Biochemist: The target is a DUF4332 domain-containing protein from Armatimonadota, possibly just one domain of it.

Target sequence: MGTETVLLFRAIAGDCADRYASEMLLGPLGRILGSGSPNISEIRDALLDPYQCLRAFFGHYAFSRRGKDRGTLSDLAMDALEEVAGGDRIGQFLALDNGIQLWEAFEARCRENRIKSNEQQNRGVVQGTAELAQEVSQIGLRSIADWVRKGVLETDRMEPQFLRIVDIRGVGPKITSQFLRDLTYLFGLEERIERAERIYIQPIDKWIRALAPYVVPEPNAEGMADWVLAGKLNKYSRWAGVSPVRFNMGATYFGIRHVHSVENIEAAVAELIAGASLAP

Starting minibinder: MTLEEFMKKLGIEDKEEAEKELERFERFVKFQIKEYLKGNNGKEDIEEIEKIYNEVLELFVEIYND

Computed backbone of the complex, before any changes:
Amino acid sequence: MGTETVLLFRAIAGDCADRYASEMLLGPLGRILGSGSPNISEIRDALLDPYQCLRAFFGHYAFSRRGKDRGTLSDLAMDALEEVAGGDRIGQFLALDNGIQLWEAFEARCRENRIKSNEQQNRGVVQGTAELAQEVSQIGLRSIADWVRKGVLETDRMEPQFLRIVDIRGVGPKITSQFLRDLTYLFGLEERIERAERIYIQPIDKWIRALAPYVVPEPNAEGMADWVLAGKLNKYSRWAGVSPVRFNMGATYFGIRHVHSVENIEAAVAELIAGASLAP
Amino acid sequence: MTLEEFMKKLGIEDKEEAEKELERFERFVKFQIKEYLKGNNGKEDIEEIEKIYNEVLELFVEIYND
């Protein structure tokens, strides 16, 4: 592995990953969950609560791929959740409701705000996530995040959680991997997960794909299938001595904050390497 | 592919471990083909499906031997 490649891995998995964690994970989750100065312990604890986990999923993950509407759809879903499950109602909601009531509240709020609910795409997301939370509650666990955490700690496996979440209609593999990557980071699960299943916590976004030619030595890295690229990045991150999860987080931060548009990737990478080479 | 072929390809000597890994491989292949079909309006392209199968196999070889 070349010297510049190692510097790039370290810079991205270092400061960029720290900035992702604070600005793109803890900050947004803190705002959604009502914490003004969130630390990782507060976010972990909140995610173990069934209501707060649902609120976090709808507010930060479920609609993240809905383009311009993502903020509005997230807000309407969180408002619908508060209406049907807020306060003391979460226990009854999980025991008696299979998510139809939540979908109906969401649809009504979309109508009131003159926003298309997009039933084909979003009913599965809203209703299906609530149904999973109910299933989790029925087996004696607190939240979907608790179920993910305990699944890994008890079995070293992530695949069962991935395959169940990815099958929620409208969620898909990118949202699922992003959610599971963040839970892995928040709960410190990375080294517990069986090697063959670590591809499930490596979402491939456009920034990571644009960066791939600079850190993956094989030809045509940018054109690789997501799961192939995830495997390569897991391997080469470890060879560079960095966490693959941190590299994934940092690459997204680098893209959003320093590249801004994928056509700038070459200049941004050169600048990052130059800065890393001058660091003491 | 047969369990024996899979064991040879990945370099797994323990039969119980190989059976577990082969089942995981097959589940992942099925998942990837399902995702491909969603993105291709349900149209099956045999060459693309074979490509997916081989890419997943090489991924599992790489992961197992990393």
């Amino acid at each position: 592995m070349g010297t510049e490649t190692v510097l790039l891995f370290r810079a991205i998995a270092g400061d960029c990953a720290d900035r992702y964690a604070s600005e793109m994970l803890l900050g947004p989750l803190g705002r959604i969950l009502g914490s003004g100065s969130p630390n990782i312990s507060e976010i972990r604890d909140a995610l173990l609560d069934p209501y707060q986990c649902l609120r976090a999923f709808f507010g930060h993950y479920a609609f993240s791929r809905r383009g311009k509407d993502r903020g509005t759809l997230s807000d309407l879903a969180m408002d619908a959740l508060e209406e049907v499950a807020g306060g003391d109602r979460i226990g009854q909601f999980l025991a008696l409701d299979n998510g139809i009531q939540l979908w109906e509240a969401f649809e009504a709020r979309c109508r009131e705000n003159r926003i298309k609910s997009n039933e084909q795409q979003n009913r599965g997301v809203v209703q299906g996530t609530a149904e999973l939370a109910q299933e989790v509650s029925q087996i004696g666990l607190r939240s979907i995040a608790d179920w993910v955490r305990k699944g890994v700690l008890e079995t070293d496996r992530m695949e069962p959680q991935f395959l169940r979440i990815v099958d929620i209609r409208g969620v898909g593999p990118k949202i699922t991997s992003q959610f599971l990557r963040d839970l892995t980071y928040l709960f410190g699960l990375e080294e517990r997960i069986e090697r063959a299943e670590r591809i499930y916590i490596q979402p491939i976004d456009k920034w990571i794909r644009a960066l791939a030619p600079y850190v993956v030595p094989e030809p045509n890295a940018e054109g690789m299938a997501d799961w192939v690229l995830a495997g390569k990045l897991n391997k080469y991150s470890r060879w560079a001595g960095v966490s693959p999860v941190r590299f994934n987080m940092g690459a997204t931060y680098f893209g959003i904050r320093h590249v801004h548009s994928v056509e700038n990737i070459e200049a941004a990478v050169a600048e990052l390497i130059a800065g890393a080479s001058l660091a003491p | 592919m047969t369990l024996e072929e899979f064991m040879k390809k990945l370099g797994i000597e323990d039969k119980e471990e190989a059976e577990k890994e082969l089942e995981r491989f097959e589940r992942f292949v099925k998942f990837q083909i399902k995702e491909y079909l969603k993105g291709n309006n349900g149209k099956e392209d045999i060459e693309e499906i074979e490509k997916i199968y081989n890419e997943v196999l090489e991924l599992f070889v790489e992961i197992y031997n990393d």

Structural biologist: Structures and outcomes alike are computed rather than measured, with effects on binding judged from predicted complexes.

Biochemist: How do you rate F31Y with I63V in the binder?

Structural biologist: Very harmful, the predictions say. On helix 2, Phe31 packs against the target's Phe162, Leu163 and Val166, and the more polar tyrosine loses Val166. On helix 3, valine keeps Ile63's contacts with target Arg195 and Ala196, but with less bulk. I can't separate their effects. The starting design remains the current lead.

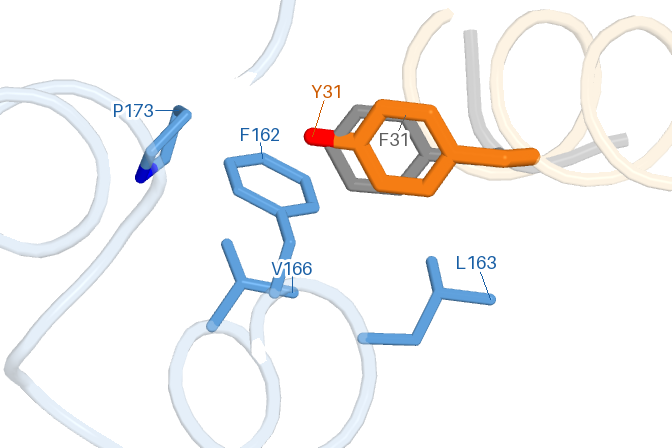
F31Y beside target Phe162, Leu163, Val166 and Pro173, with the old side chain gray, the new one orange and target residues blue. These views use one predicted model apiece and draw its polar contacts as dashes; only those that persist from model to model count as bonds in the text.

Biochemist: What does D66H do to target engagement?

Structural biologist: Probably much weaker engagement. Asp66, the binder's last residue, hydrogen-bonds to target Arg195 through a backbone contact and rests against Lys235. Histidine only grazes target Arg195 and Trp239. This basic patch likely prefers a negative charge.

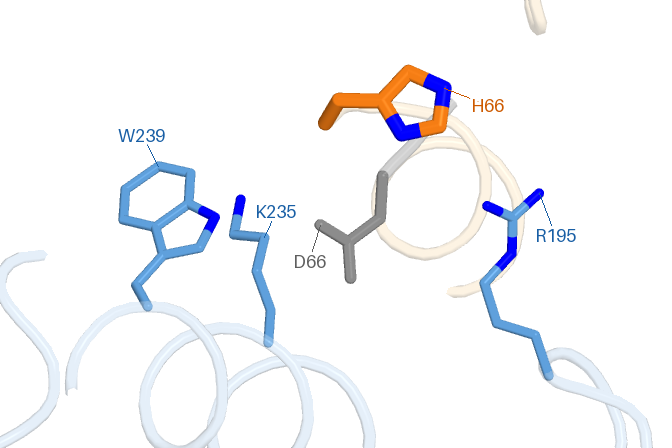
D66H with target Arg195, Lys235 and Trp239.

Biochemist: Does combining K20R, F31Y and F60Y improve binding, or is it a liability?

Structural biologist: It's predicted to be a serious liability. On helix 2, arginine loses Lys20's salt bridge to target Glu194, and Tyr31 holds only Phe162 of its hydrophobic patch. On helix 3, Tyr60 reaches target Ala196, which Phe60 doesn't, but that apparently can't compensate.

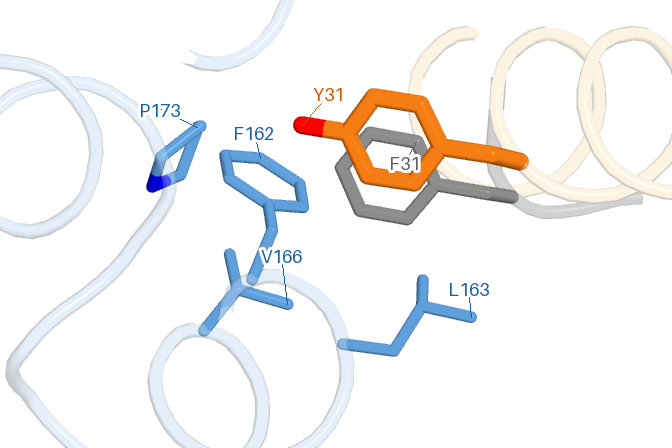
F31Y with target Phe162, Leu163, Val166 and Pro173.

Biochemist: How would you rate E21L?

Structural biologist: Harmful to binding, most likely. Glu21 on helix 2 lies near target Glu194, so leucine removes a potential repulsion, but it merely brushes Ala196. Binder Arg24 loses its packing on that alanine, while binder Leu59 gains target Ile199. These shifts don't clearly explain the decline.

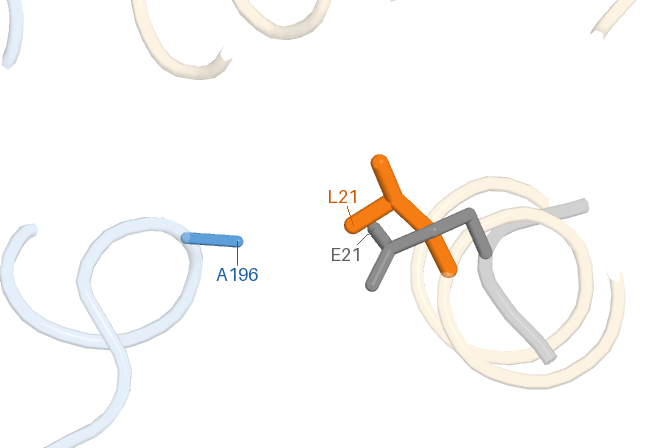
E21L with target Ala196.

Biochemist: What do you expect from F60Y alone?

Structural biologist: Probably no real change in engagement. Neither ring makes a lasting target contact here, though binder Asp66 loses its backbone hydrogen bond to target Arg195. The current lead stays.

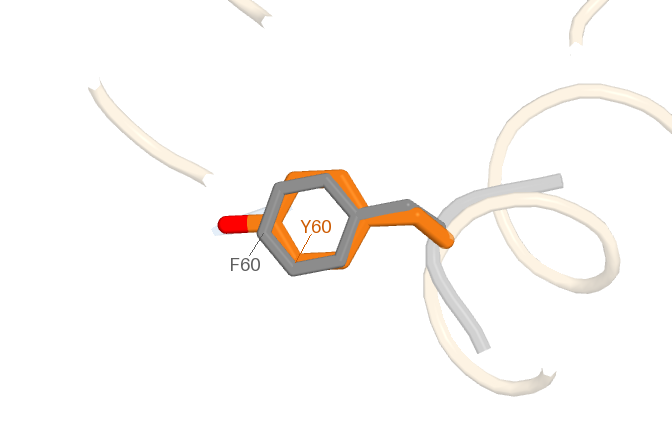
F60Y, with no target residue close enough to draw.

Biochemist: Does F60Y with Y64A help or hurt?

Structural biologist: It improves predicted binding, and this mutant becomes the current lead. Neither helix 3 position steadily touches the target before or after, and the same Asp66 hydrogen bond goes, so contacts don't explain the gain. Since F60Y alone is neutral, Y64A seems responsible, by itself or together with Tyr60.

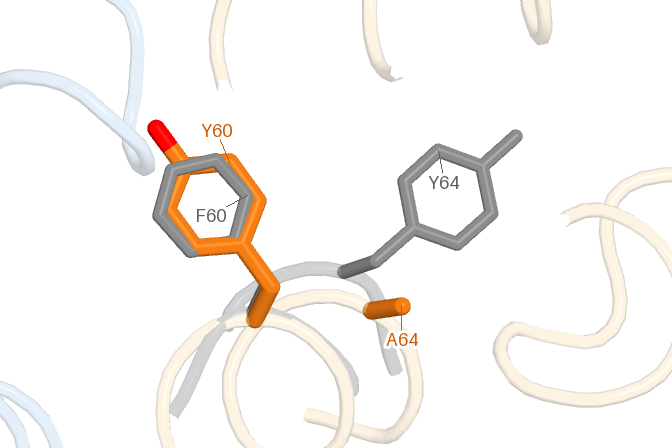
F60Y and Y64A, with no target residue close enough to draw.

Biochemist: On that background, how do you rate K20R, F31Y and V56A?

Structural biologist: Beneficial, by prediction, so all three carry forward. Arg20 again gives up the bridge to target Glu194. Tyr31 keeps target Phe162, Leu163 and Val166, though it loses the Trp227 contact Phe31 has in this background. On helix 3, Ala56 packs against that tryptophan where Val56 had no stable contact, and binder Glu55 now meets target Trp227 and Val228. A smaller side chain may let the helix settle closer, but no substitution is isolated.

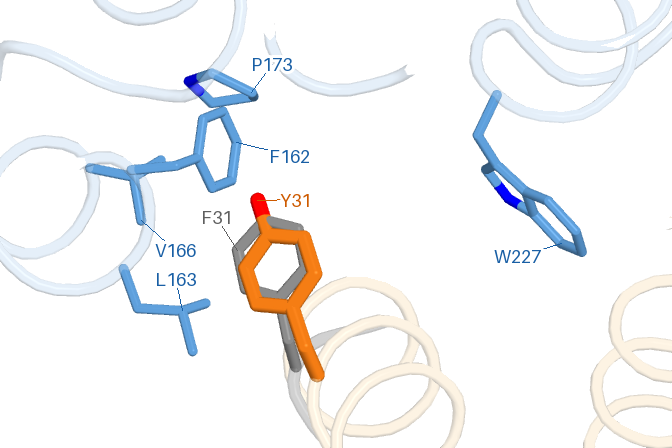
F31Y with target Phe162, Leu163, Val166, Pro173 and Trp227.

Biochemist: What follows from R27Y, I63E and D66E?

Structural biologist: Probably far weaker engagement, with no reliable placement on the target. In the current lead, Arg27 on helix 2 pairs with target Glu159, Ile63 lies against Arg195 and Ala196, and Asp66 forms a salt bridge with Arg238 and a hydrogen bond with Trp239. Removing a positive charge, charging a hydrophobic contact and lengthening the terminal acid could each contribute.

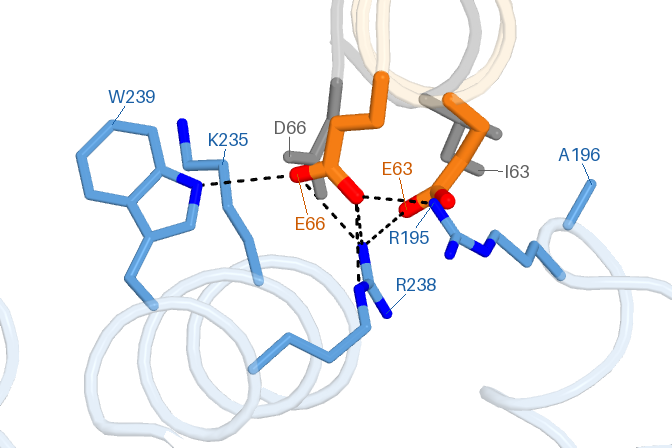
D66E and I63E with target Arg195, Ala196, Lys235, Arg238 and Trp239.

Biochemist: Is R27H with A56V an improvement or a liability?

Structural biologist: A major liability in the model. Histidine reduces the salt bridge with target Glu159 to a hydrogen bond. Valine still touches target Trp227, but its extra bulk may fit less well than alanine. Either could matter.

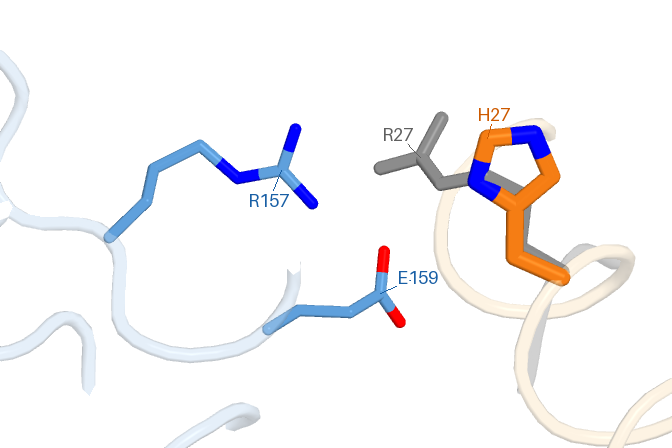
R27H with target Arg157 and Glu159.

Biochemist: Your rating for E55L, I63V and D66N?

Structural biologist: Very harmful to predicted binding. Leu55 keeps target Trp227 but loses Val228, and Val63 retains its partners. Uncharged Asn66 loses the links to target Arg238 and Trp239 and hardly reaches Arg195. That fits a need for aspartate, though the three changes are confounded.

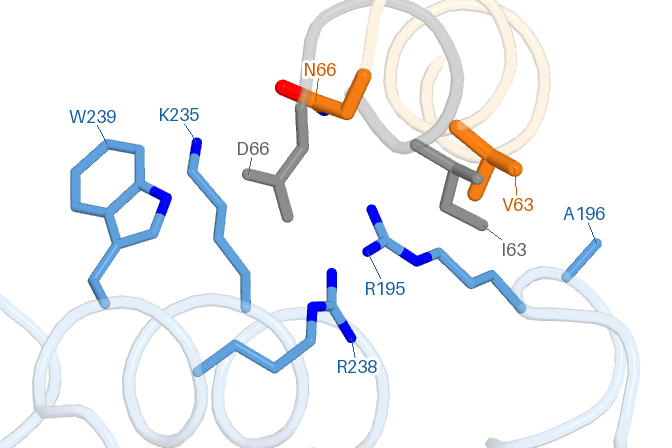
D66N and I63V with target Arg195, Ala196, Lys235, Arg238 and Trp239.

Biochemist: How does engagement respond to R27N with Y60F?

Structural biologist: It probably weakens. Asn27 packs against target Glu159 and hydrogen-bonds to it, but cannot form a salt bridge. Tyr60 packs on target Ala196 in the current lead, whereas phenylalanine only skims it. Binder Gln32 also loses a hydrogen bond to target Trp227. I suspect arginine's charge pairing outweighs its closeness to target Arg157, though this mutant doesn't isolate it.

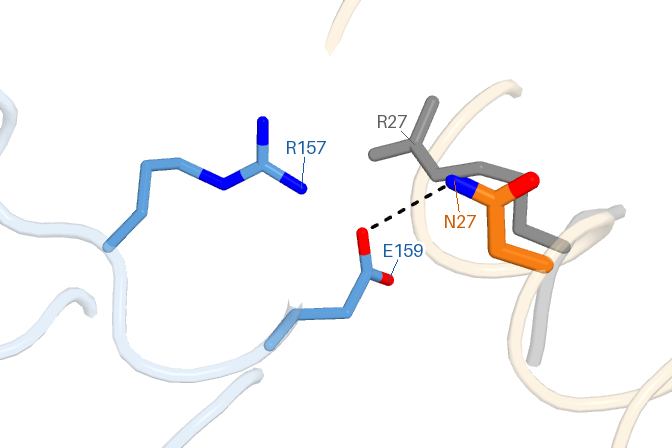
R27N with target Arg157 and Glu159.

Biochemist: Does E23D with I63V help binding or hinder it?

Structural biologist: It's expected to hinder it greatly. Position 23 on helix 2 has no persistent target contact with either acid. Val63 still meets target Arg195 and Ala196, but binder Arg24 loses Ala196 and Asp66 loses its hydrogen bond to target Trp239. Every mutant with I63V fares badly, suggesting isoleucine's extra carbon matters, although aspartate could also destabilize the helix.

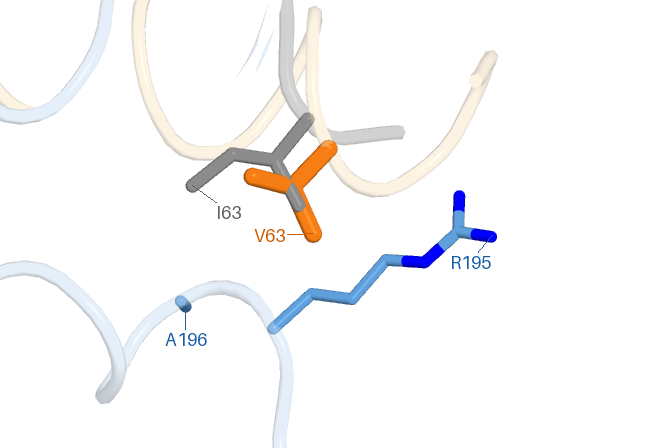
I63V with target Arg195 and Ala196.

Biochemist: How do F28D and L59I rate?

Structural biologist: Severely harmful, most likely, and no dependable bound arrangement emerges. Phe28 on helix 2 and Leu59 on helix 3 both pack against target Ile199 and Trp227. Burying aspartate there should be costly, and isoleucine's branching may disturb the fit too.

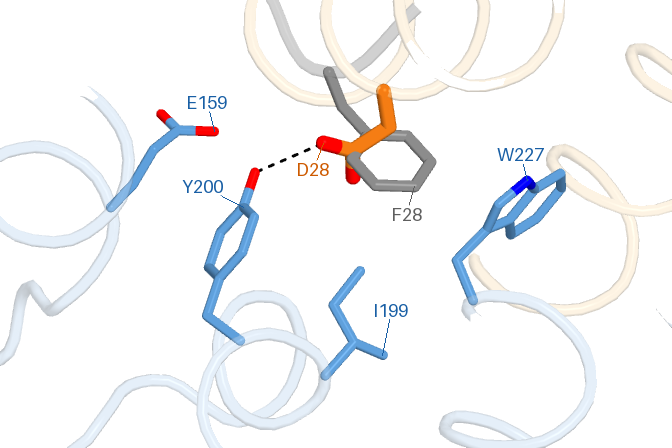
F28D with target Glu159, Ile199, Tyr200 and Trp227.

Biochemist: What's your forecast for E62L?

Structural biologist: Probably weaker engagement. Glu62 on helix 3 forms a salt bridge with target Lys232, despite nearby Glu218. Leucine packs against target Lys232 and Lys235 and gains a backbone hydrogen bond to the latter, but the bridge is gone, as is binder Arg24's bridge to target Glu194. Charge pairing seems worth more here than added packing.

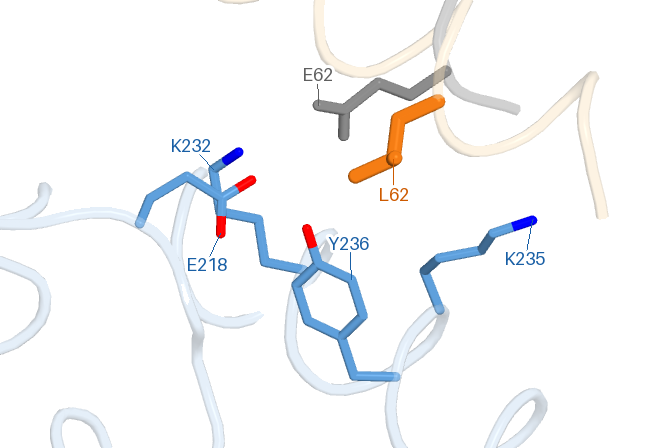
E62L with target Glu218, Lys232, Lys235 and Tyr236.

Biochemist: Are E55W and A56I together an asset or a liability?

Structural biologist: A large predicted liability, leaving the binder's placement uncertain. Glu55 and Ala56 both lie against target Trp227, with Glu55 also on Val228. Enlarging both plausibly crowds that surface.

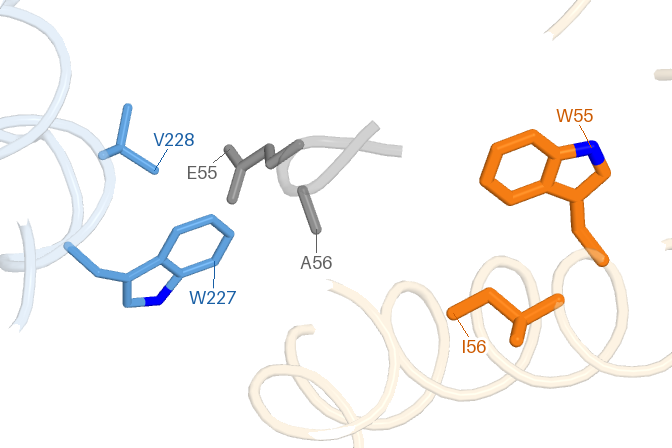
E55W and A56I, laid onto the earlier design's pose, with target Trp227 and Val228.

Biochemist: And how do you rate F28L?

Structural biologist: Beneficial, according to the prediction, and it becomes the current lead. Leucine keeps phenylalanine's packing against target Ile199 and Trp227. Binder Glu58 gains a salt bridge to target Lys232, while also approaching Glu218. A smaller residue that stays hydrophobic may let the helices seat better.

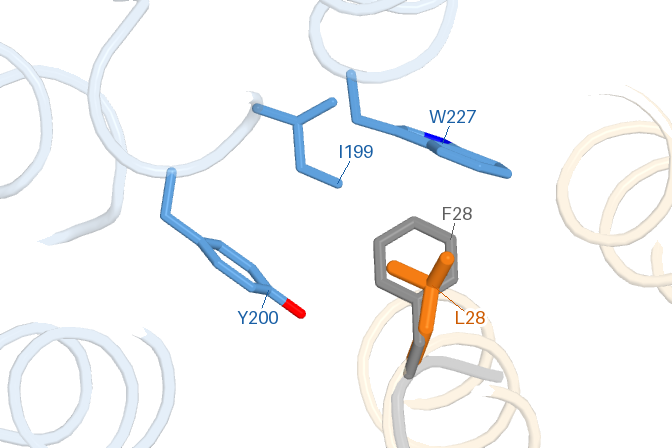
F28L with target Ile199, Tyr200 and Trp227.

Biochemist: Which design is best overall?

Structural biologist: That one, carrying K20R, F28L, F31Y, V56A, F60Y and Y64A. Its interface is confidently modelled, and its predicted binding is far better than the starting design's.

Final sequence: MTLEEFMKKLGIEDKEEAERELERFERLVKYQIKEYLKGNNGKEDIEEIEKIYNEALELYVEIAND

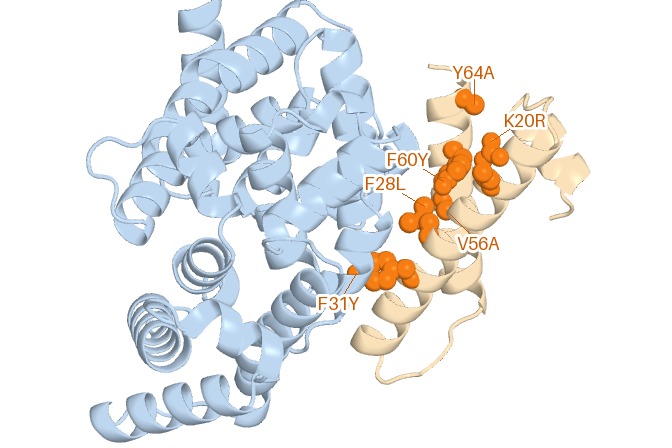
The final complex, with the target pale blue, the binder pale orange and side chains differing from the start as orange spheres.

Biochemist: So what does this target want from a binder?

Structural biologist: The predictions favor a closely fitted hydrophobic center on helices 2 and 3. Around target Ile199 and Trp227, that means leucines at binder positions 28 and 59 and a small alanine at 56, with Gln32 hydrogen-bonding to the tryptophan and Glu55 lying alongside it. An aromatic ring at 31 covers target Phe162, Leu163 and Val166. Ile63 fits against target Arg195 and Ala196, with Tyr60 also on that alanine.

Around this center, they favor complementary charges. Binder Arg24 pairs with target Glu194 and Glu197, Arg27 with Glu159, and Lys34 with Asp167, an untested pairing. Binder Glu58 and Glu62 face target Lys232, with Glu62 also reaching Lys235, while Asp66 meets Arg195, Arg238 and Trp239.

They argue against acids at binder positions 28 and 63, shortening Ile63, adding bulk at 55 and 56, and removing the charge at 27, 62 or 66. Of these warnings, only those for 62 and 66 rest on single substitutions.